Client: What are the target and the starting design, and how do they sit together?

The target is a bacterial DUF6970 domain-containing protein, possibly just one domain of it: MPDEPDAQPAAVSDEWLTNLVQQLRQEDPANPPAKIYRYKYKEQTVYYLTSRCCDIPGKLFDVNGEVICEPDGSITGEGDGKCADFFKERTNETLIWEDKREQ

The starting binder is a nanobody: QVQLQESGGGLVQAGGSLRLSCAASGSDISKYIVTWYRQAPGKQREWVATMDDEGNKNYASSVEGRFTLSRDNAKNTVYLQMNSLKPEDTAVYYCNLLGISDLYWGQGTQVTVSS

This is the structural model for those sequences.
Amino acid sequence: MPDEPDAQPAAVSDEWLTNLVQQLRQEDPANPPAKIYRYKYKEQTVYYLTSRCCDIPGKLFDVNGEVICEPDGSITGEGDGKCADFFKERTNETLIWEDKREQ
Amino acid sequence: QVQLQESGGGLVQAGGSLRLSCAASGSDISKYIVTWYRQAPGKQREWVATMDDEGNKNYASSVEGRFTLSRDNAKNTVYLQMNSLKPEDTAVYYCNLLGISDLYWGQGTQVTVSS
């Protein structure tokens, strides 16, 4: 892909993503192990951090690291209701990171 | 195991240019999100630029328009071309590789910009 200075329509800072992974690696390994995926959702690139024990909800981030919603998790497993269609409508699943440390 | 090596630092006058290299061995660098950070003495580490796994490039506002990322897959290397250097760019520059199950830091390369 050629490097064109003005061909980048969306500013994406991946500093937040690397910082999130470093934070997760400094914490005890979660159960189930934490994973971060990238998807296309409603024509936007989004990142999904999986839900984890105990009552830690999943989080859906935009490209700037802002939380859009909690698509799943909590006691009920149904998230915060702000993106109820996420699991149905998501496409282009790409695994970005997973915690492979022992639990 | 992935090994990475930064190089290309040095002493340069303000307005000059340097090209930093982040060379990897043991795995294909294109599978990693590659991030440059810098740290000046007595300051916190600062994000500089990121090339994600799809080749998208993003820059801190303090360097945008002056620094350019590129990748040479045959050499398994990501470059940071630094133009119009200023004394405030003086720092140790670090390359970070974020993979699916791994994360690597280089040992750093010193960049010194004299006024």

Consultant: Every structure and binding effect here is predicted; nothing is measured. Numbering runs sequentially along each chain, without an antibody scheme.

The binder's CDR3 meets a target helix and strand. Its Leu98 and Leu103 rest on helix residues Val21 and Arg25, while Ile100 lies against strand residue Leu95 and makes a backbone hydrogen bond with Glu98. In CDR2, Asp53 and Glu54 form salt bridges with the target's Arg38, and Asp52 sits near the like-charged target Asp14. Framework Trp47 covers the target's Ser13 and Glu15.

Client: With that as the parent, the best design so far, what does Y32N do?

Consultant: It is predicted to destabilize the complex. The binder's Tyr32, in CDR1, has no steady contact with the target, yet with asparagine the model cannot place the binder reliably. Contacts don't explain this; perhaps the ring supports the loop's shape.

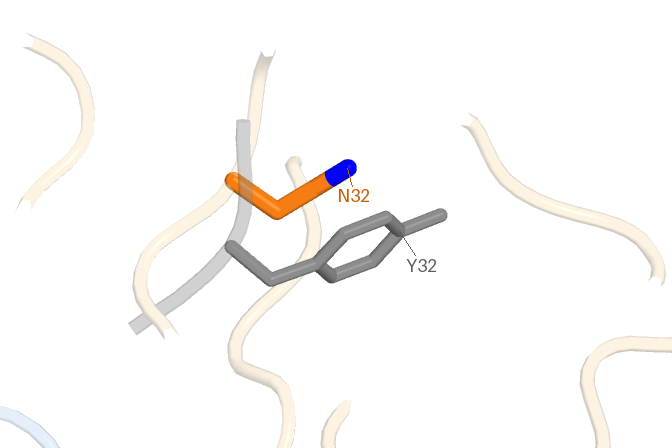
Y32N, with no target residue near enough to draw; close-ups show the old side chain in gray, the new in orange and target residues in blue. Throughout, dashed lines are the polar contacts of just the one model drawn; some don't hold up in repeat predictions, and the text doesn't count them.

Client: What about I100K in CDR3?

Consultant: It comes out behind in the prediction. The binder's Ile100 rests on the target's Leu95, and lysine leaves no dependable pose. A charged, flexible side chain probably suits that nonpolar neighbor poorly.

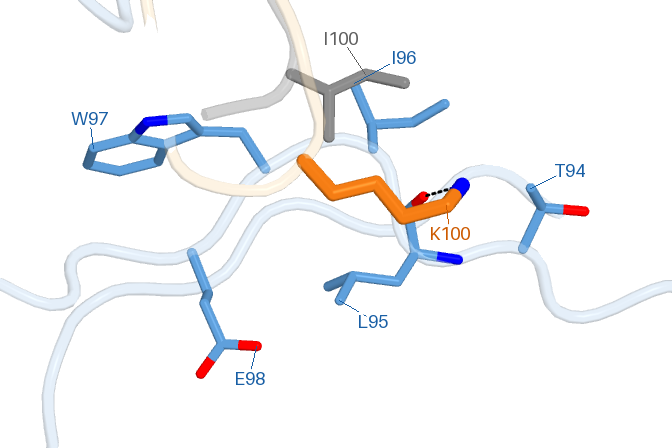
I100K beside the target stretch from Thr94 to Glu98.

Client: And L103E?

Consultant: A predicted loss. The binder's Leu103 leans on the target's Arg25. Glutamate could in principle pair with that charge, but no clear pose emerges, suggesting that nonpolar packing matters more here.

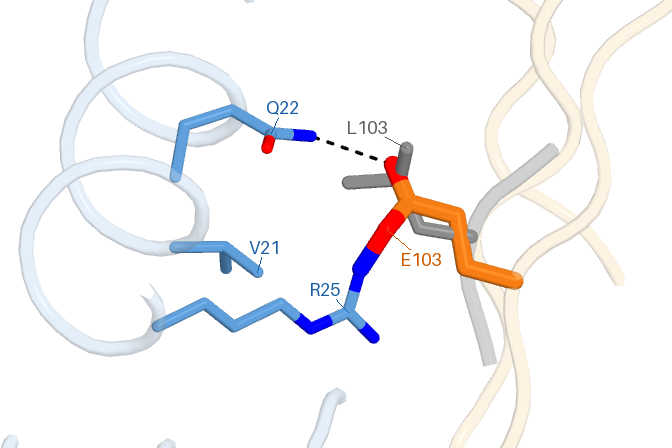
L103E with the target's Val21, Gln22 and Arg25.

Client: How does D52L fare?

Consultant: That variant is predicted to bind worse. It removes the binder's negative charge near the target's Asp14, but the placement becomes uncertain. Asp52 may help shape CDR2, though the contacts cannot tell us.

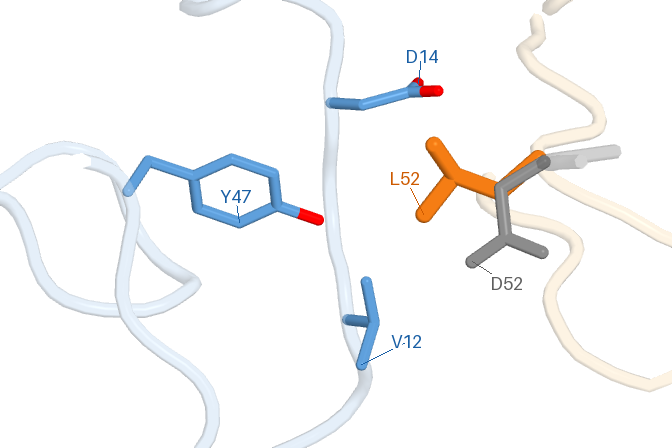
D52L with the target's Val12, Asp14 and Tyr47.

Client: What happens with G99T?

Consultant: A large predicted gain, and this variant becomes the parent. Glycine and threonine alike only graze the target's Ile96 and Trp97. The new contacts lie elsewhere: the binder's Leu98 settles against Trp97, Thr50 hydrogen-bonds to Asp14, and Trp47 reaches Val12. Threonine allows fewer backbone conformations than glycine, so it may hold CDR3 in a useful shape.

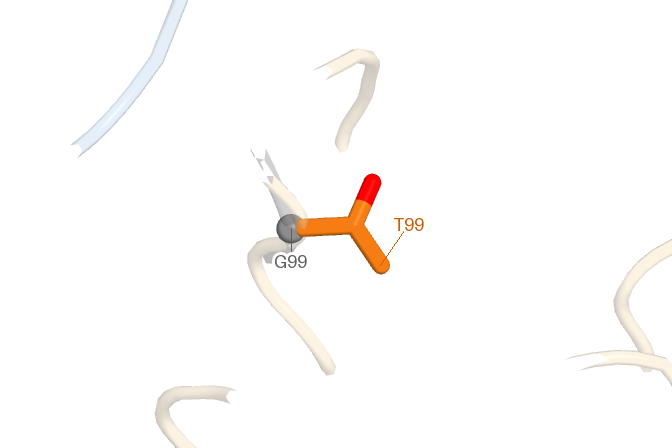
G99T, with no target residue close enough to show.

Client: What of N58P, L98V and D102F together?

Consultant: They come out far behind in the prediction, with no trustworthy pose. In the parent, the binder's Leu98 nestles among the target's Leu17, Val21, Ile96 and Trp97, Asp102 forms a salt bridge with Arg25, and Asn58 just brushes Val12. Valine may fall short in that nonpolar patch, phenylalanine has no charge, and proline constrains the backbone. Their effects can't be separated.

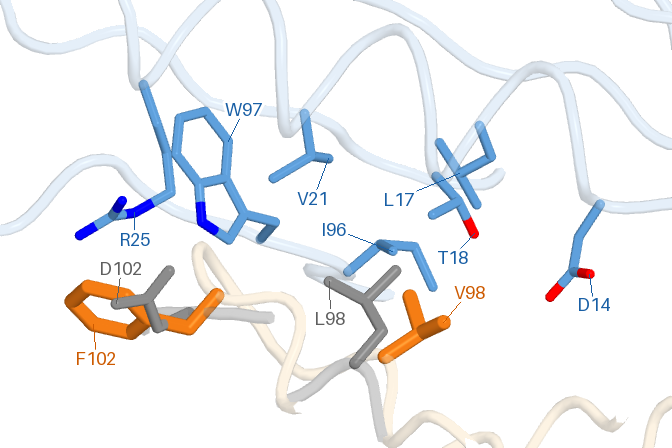
L98V and D102F laid onto the parent's pose, with target residues including Val21, Arg25 and Trp97.

Client: And I100V with D102S and L103A?

Consultant: By the model, that variant is much less likely to bind, and it sits differently. The binder's Val100 leaves the Leu95 strand for the target's Asp14, Trp16 and Tyr47. Ser102 and Ala103 make no lasting contacts, whereas Asp102 pairs with Arg25 and the parent's Leu103 covers Thr18, Val21 and Gln22. Giving up that hold on the helix may allow the shift.

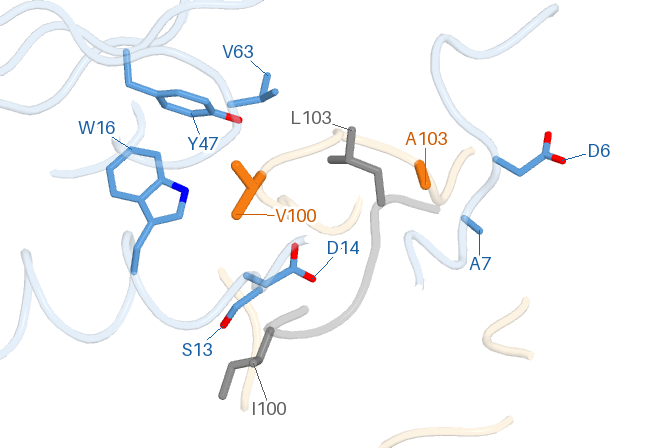
I100V and L103A, with the parent laid onto the new pose near target residues including Asp14, Trp16 and Tyr47.

Client: What does D53V do?

Consultant: It is predicted to destabilize the complex greatly. Valine cannot replace the salt bridge from the binder's Asp53 to the target's Arg38, and the model finds no convincing pose. As a lone swap, it points to that charge pair as an anchor.

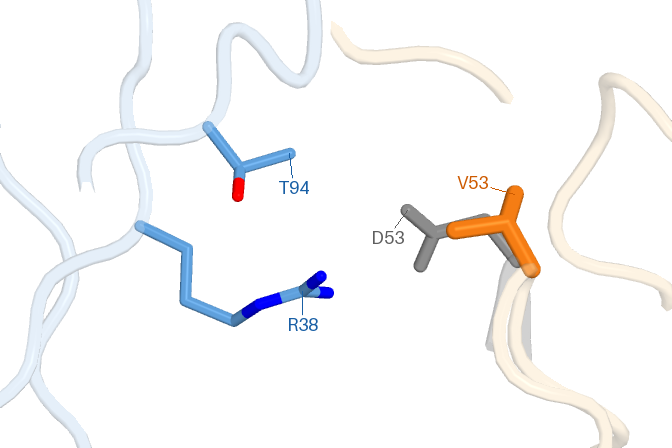
D53V laid onto the parent's pose, with the target's Arg38 and Thr94.

Client: How about N58S, S101N and D102E?

Consultant: A large predicted loss. The binder's Ser58 and Asn101 add hydrogen bonds to the target backbone at Val12 and Glu98, and Glu102 keeps the Arg25 salt bridge, though not the packing. Elsewhere, the binder's Ile33 leaves Ile96, Thr50 loses its bond to Asp14, and Trp47 trades Val12 for Glu15. No single cause stands out, but added hydrogen bonds evidently don't guarantee a better fit.

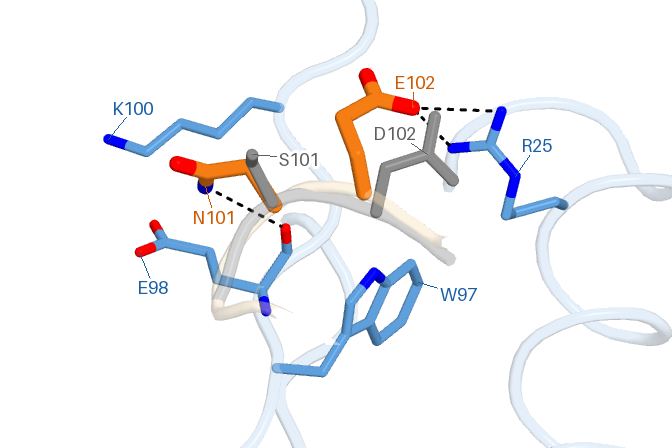
S101N and D102E with the target's Arg25, Trp97, Glu98 and Lys100.

Client: And D52Y, I100V and L103E combined?

Consultant: The combination is predicted to bind far worse, and its position is unresolved. The binder's Asp52 has no steady partner in this parent, and Ile100 lies along the target strand. Glu103 would put a charge where leucine covers the target's Thr18, Val21 and Gln22. L103E is a predicted loss alone too, making it a suspect, though the others may contribute.

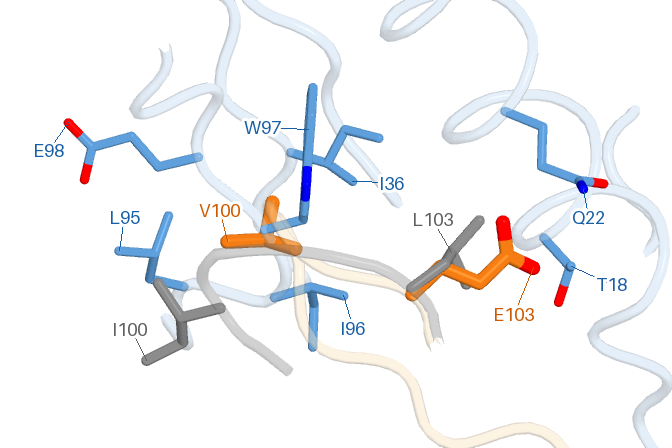
I100V and L103E laid onto the parent's pose, with target residues including Thr18, Gln22 and Leu95.

Client: What about I33F in CDR1?

Consultant: It is predicted to stabilize the complex, so it joins G99T in the parent. The binder's Ile33 touches the target's Ile96; phenylalanine keeps that contact and extends to Leu17 and Asp14. The larger ring seems to fill the space between strand and helix. That apparently outweighs the binder's lost contacts from Trp47 to Val12, Thr50 to Asp14 and Trp105 to Thr18.

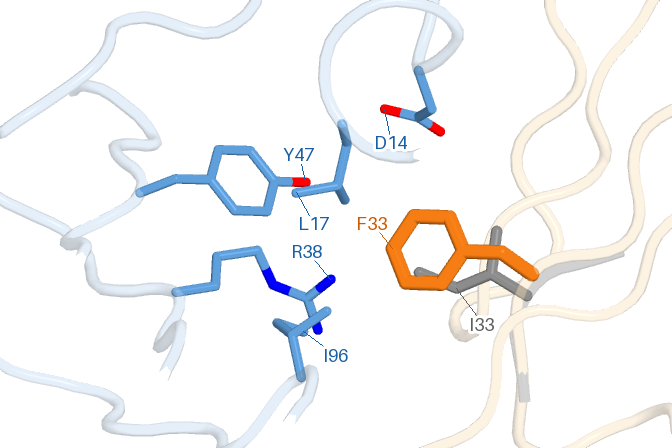
I33F with target residues including Asp14, Leu17 and Ile96.

Client: How does D102G compare?

Consultant: It falls far behind in the prediction, without a reliable pose. The binder's Asp102 both lies against the target's Arg25 and pairs with its charge. Glycine can do neither, and may also loosen the loop.

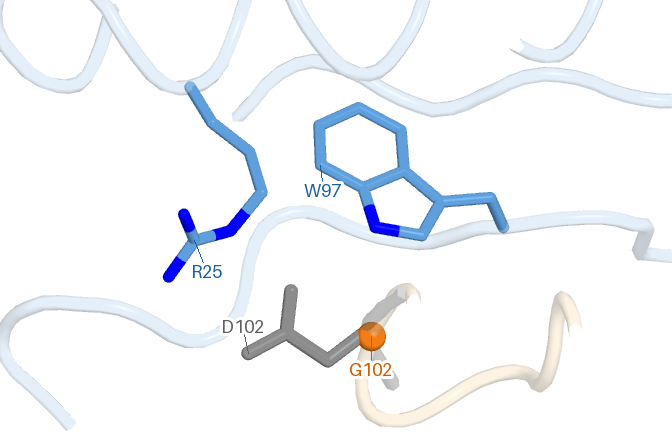
D102G laid onto the parent's pose, with the target's Arg25 and Trp97.

Client: What of D53R, T99A and L103K?

Consultant: The model rates this variant much less likely to bind and cannot settle its placement. The binder's Arg53 would face the like-charged target Arg38, Lys103 would bring a positive charge to the helix near Arg25, and Ala99 lacks threonine's branching. Any of these could contribute.

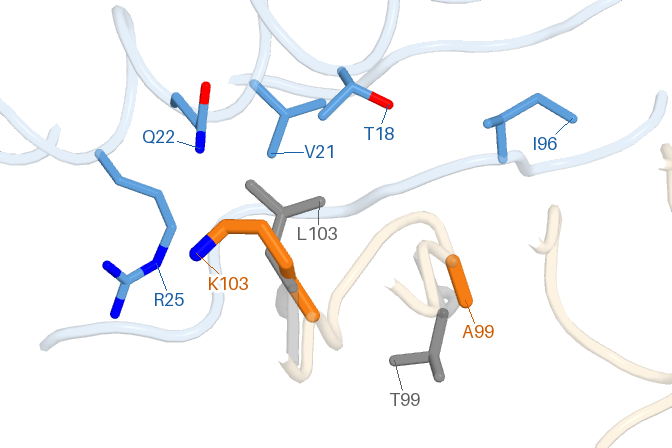
L103K and T99A laid onto the parent's pose, with target residues including Val21, Arg25 and Ile96.

Client: And D53V on the parent that now carries Phe33?

Consultant: Again a large predicted loss, with no credible pose. The extra packing from the binder's Phe33 apparently cannot make up for the missing salt bridge to the target's Arg38.

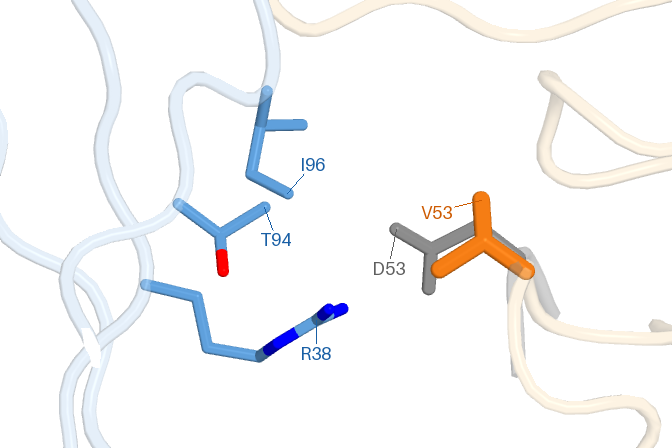
D53V laid onto the parent's pose, with the target's Arg38, Thr94 and Ile96.

Client: What does T99G do?

Consultant: Restoring glycine is predicted to destabilize the complex sharply. Position 99 still hardly meets the target, but the binder's Leu98 loses Trp97 and Asp102 loses Arg25, while Ser101 gains contact with Lys100. This supports the idea that threonine works by positioning its neighbors.

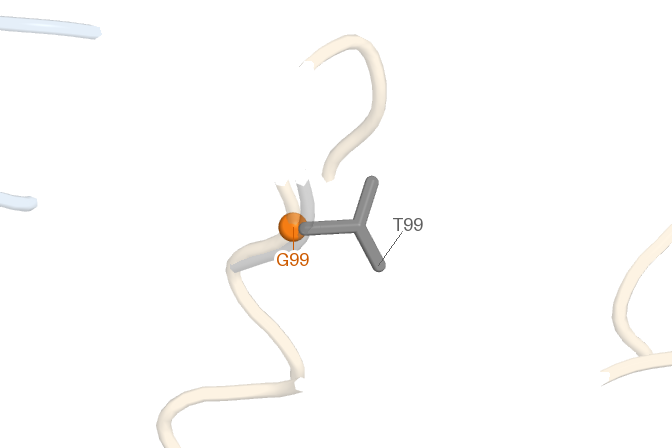
T99G, with no target residue within drawing range.

Client: And I100L?

Consultant: It is predicted to bind worse. The binder's Leu100 keeps the contact with the target's Leu95 and the backbone bond to Glu98, and adds Ile96, while Ser101 gains a backbone hydrogen bond to Trp97. These contacts don't account for the result. Possibly isoleucine, branched next to the backbone, better favors an extended strand shape.

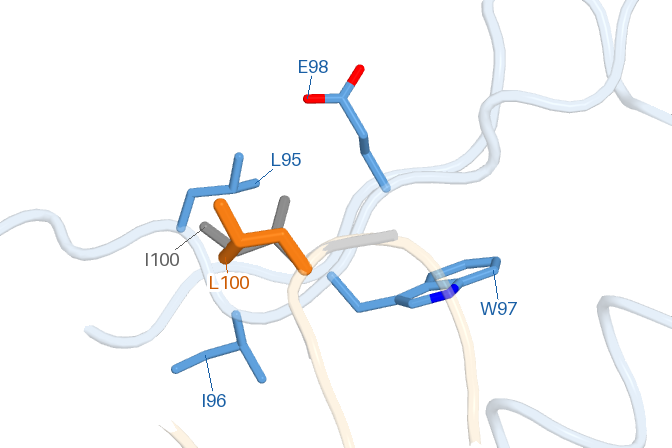
I100L beside the target's Leu95, Ile96, Trp97 and Glu98.

Client: What about N96F, I100V and S101D?

Consultant: They come out ahead in the prediction and are carried forward. The binder's Asn96 only skims the target's Thr18, whereas Phe96 lies on Thr18 and Gln22. Val100 keeps the strand contacts and adds Ile96, and Asp101 turns a glancing contact with Lys100 into a salt bridge.

Elsewhere, the binder's Tyr37 and Asn58 gain hydrogen bonds to Gln22 and Asp14, and Leu103 reaches Arg25, while Leu98 and Asp102 lose packing on Leu17 and Arg25, respectively. No swap can be credited alone. I100V also appears in two unfavorable combinations, so its companions seem to matter.

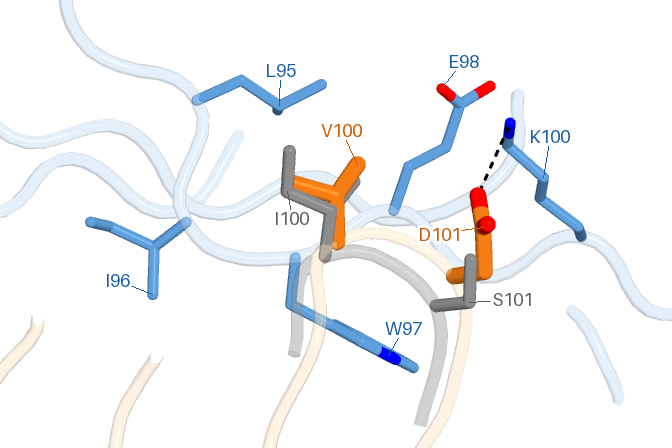
I100V and S101D with target residues including Leu95, Glu98 and Lys100.

Client: Which design is best overall?

Consultant: That variant, which carries I33F, N96F, G99T, I100V and S101D. It is predicted to bind far better than the start, and the model is confident of its interface.

Its sequence is: QVQLQESGGGLVQAGGSLRLSCAASGSDISKYFVTWYRQAPGKQREWVATMDDEGNKNYASSVEGRFTLSRDNAKNTVYLQMNSLKPEDTAVYYCFLLTVDDLYWGQGTQVTVSS

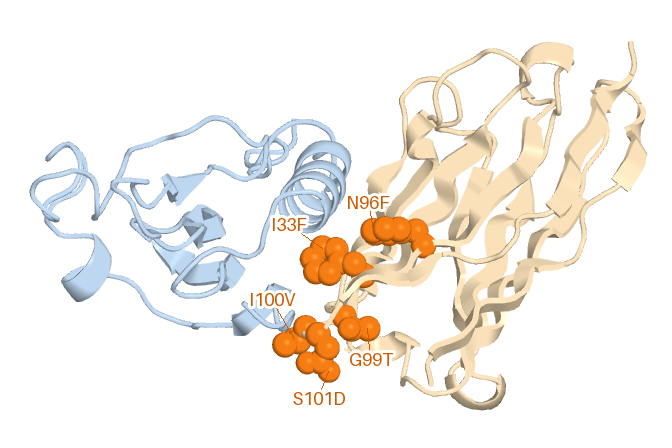
The final complex, with the target in pale blue, the binder in pale orange and side chains that differ from the start as orange spheres.

Client: So what does this target want from a binder?

Consultant: The predictions favor nonpolar packing across its helix and strand, flanked by acidic side chains. That means binder Phe33 against the target's Leu17 and Ile96, Leu98 against Val21 and Trp97, and Leu103 along the helix. Position 100 appears to suit isoleucine or, in favorable company, valine, with its backbone bonded to the target's Glu98. Threonine at 99 is favored despite scarcely contacting the target.

Among the acids, the binder's Asp53 facing Arg38 and Asp102 facing Arg25 have the clearest support. Asp101 facing Lys100, like Phe96 on the helix, is supported only as part of a combination.

The predictions argue against removing the acids at binder positions 53 and 102, placing glycine at 99, lysine or leucine at 100, or a charge at 103. They also caution against assuming that Tyr32 or Asp52 is free to change just because neither makes an obviously helpful contact.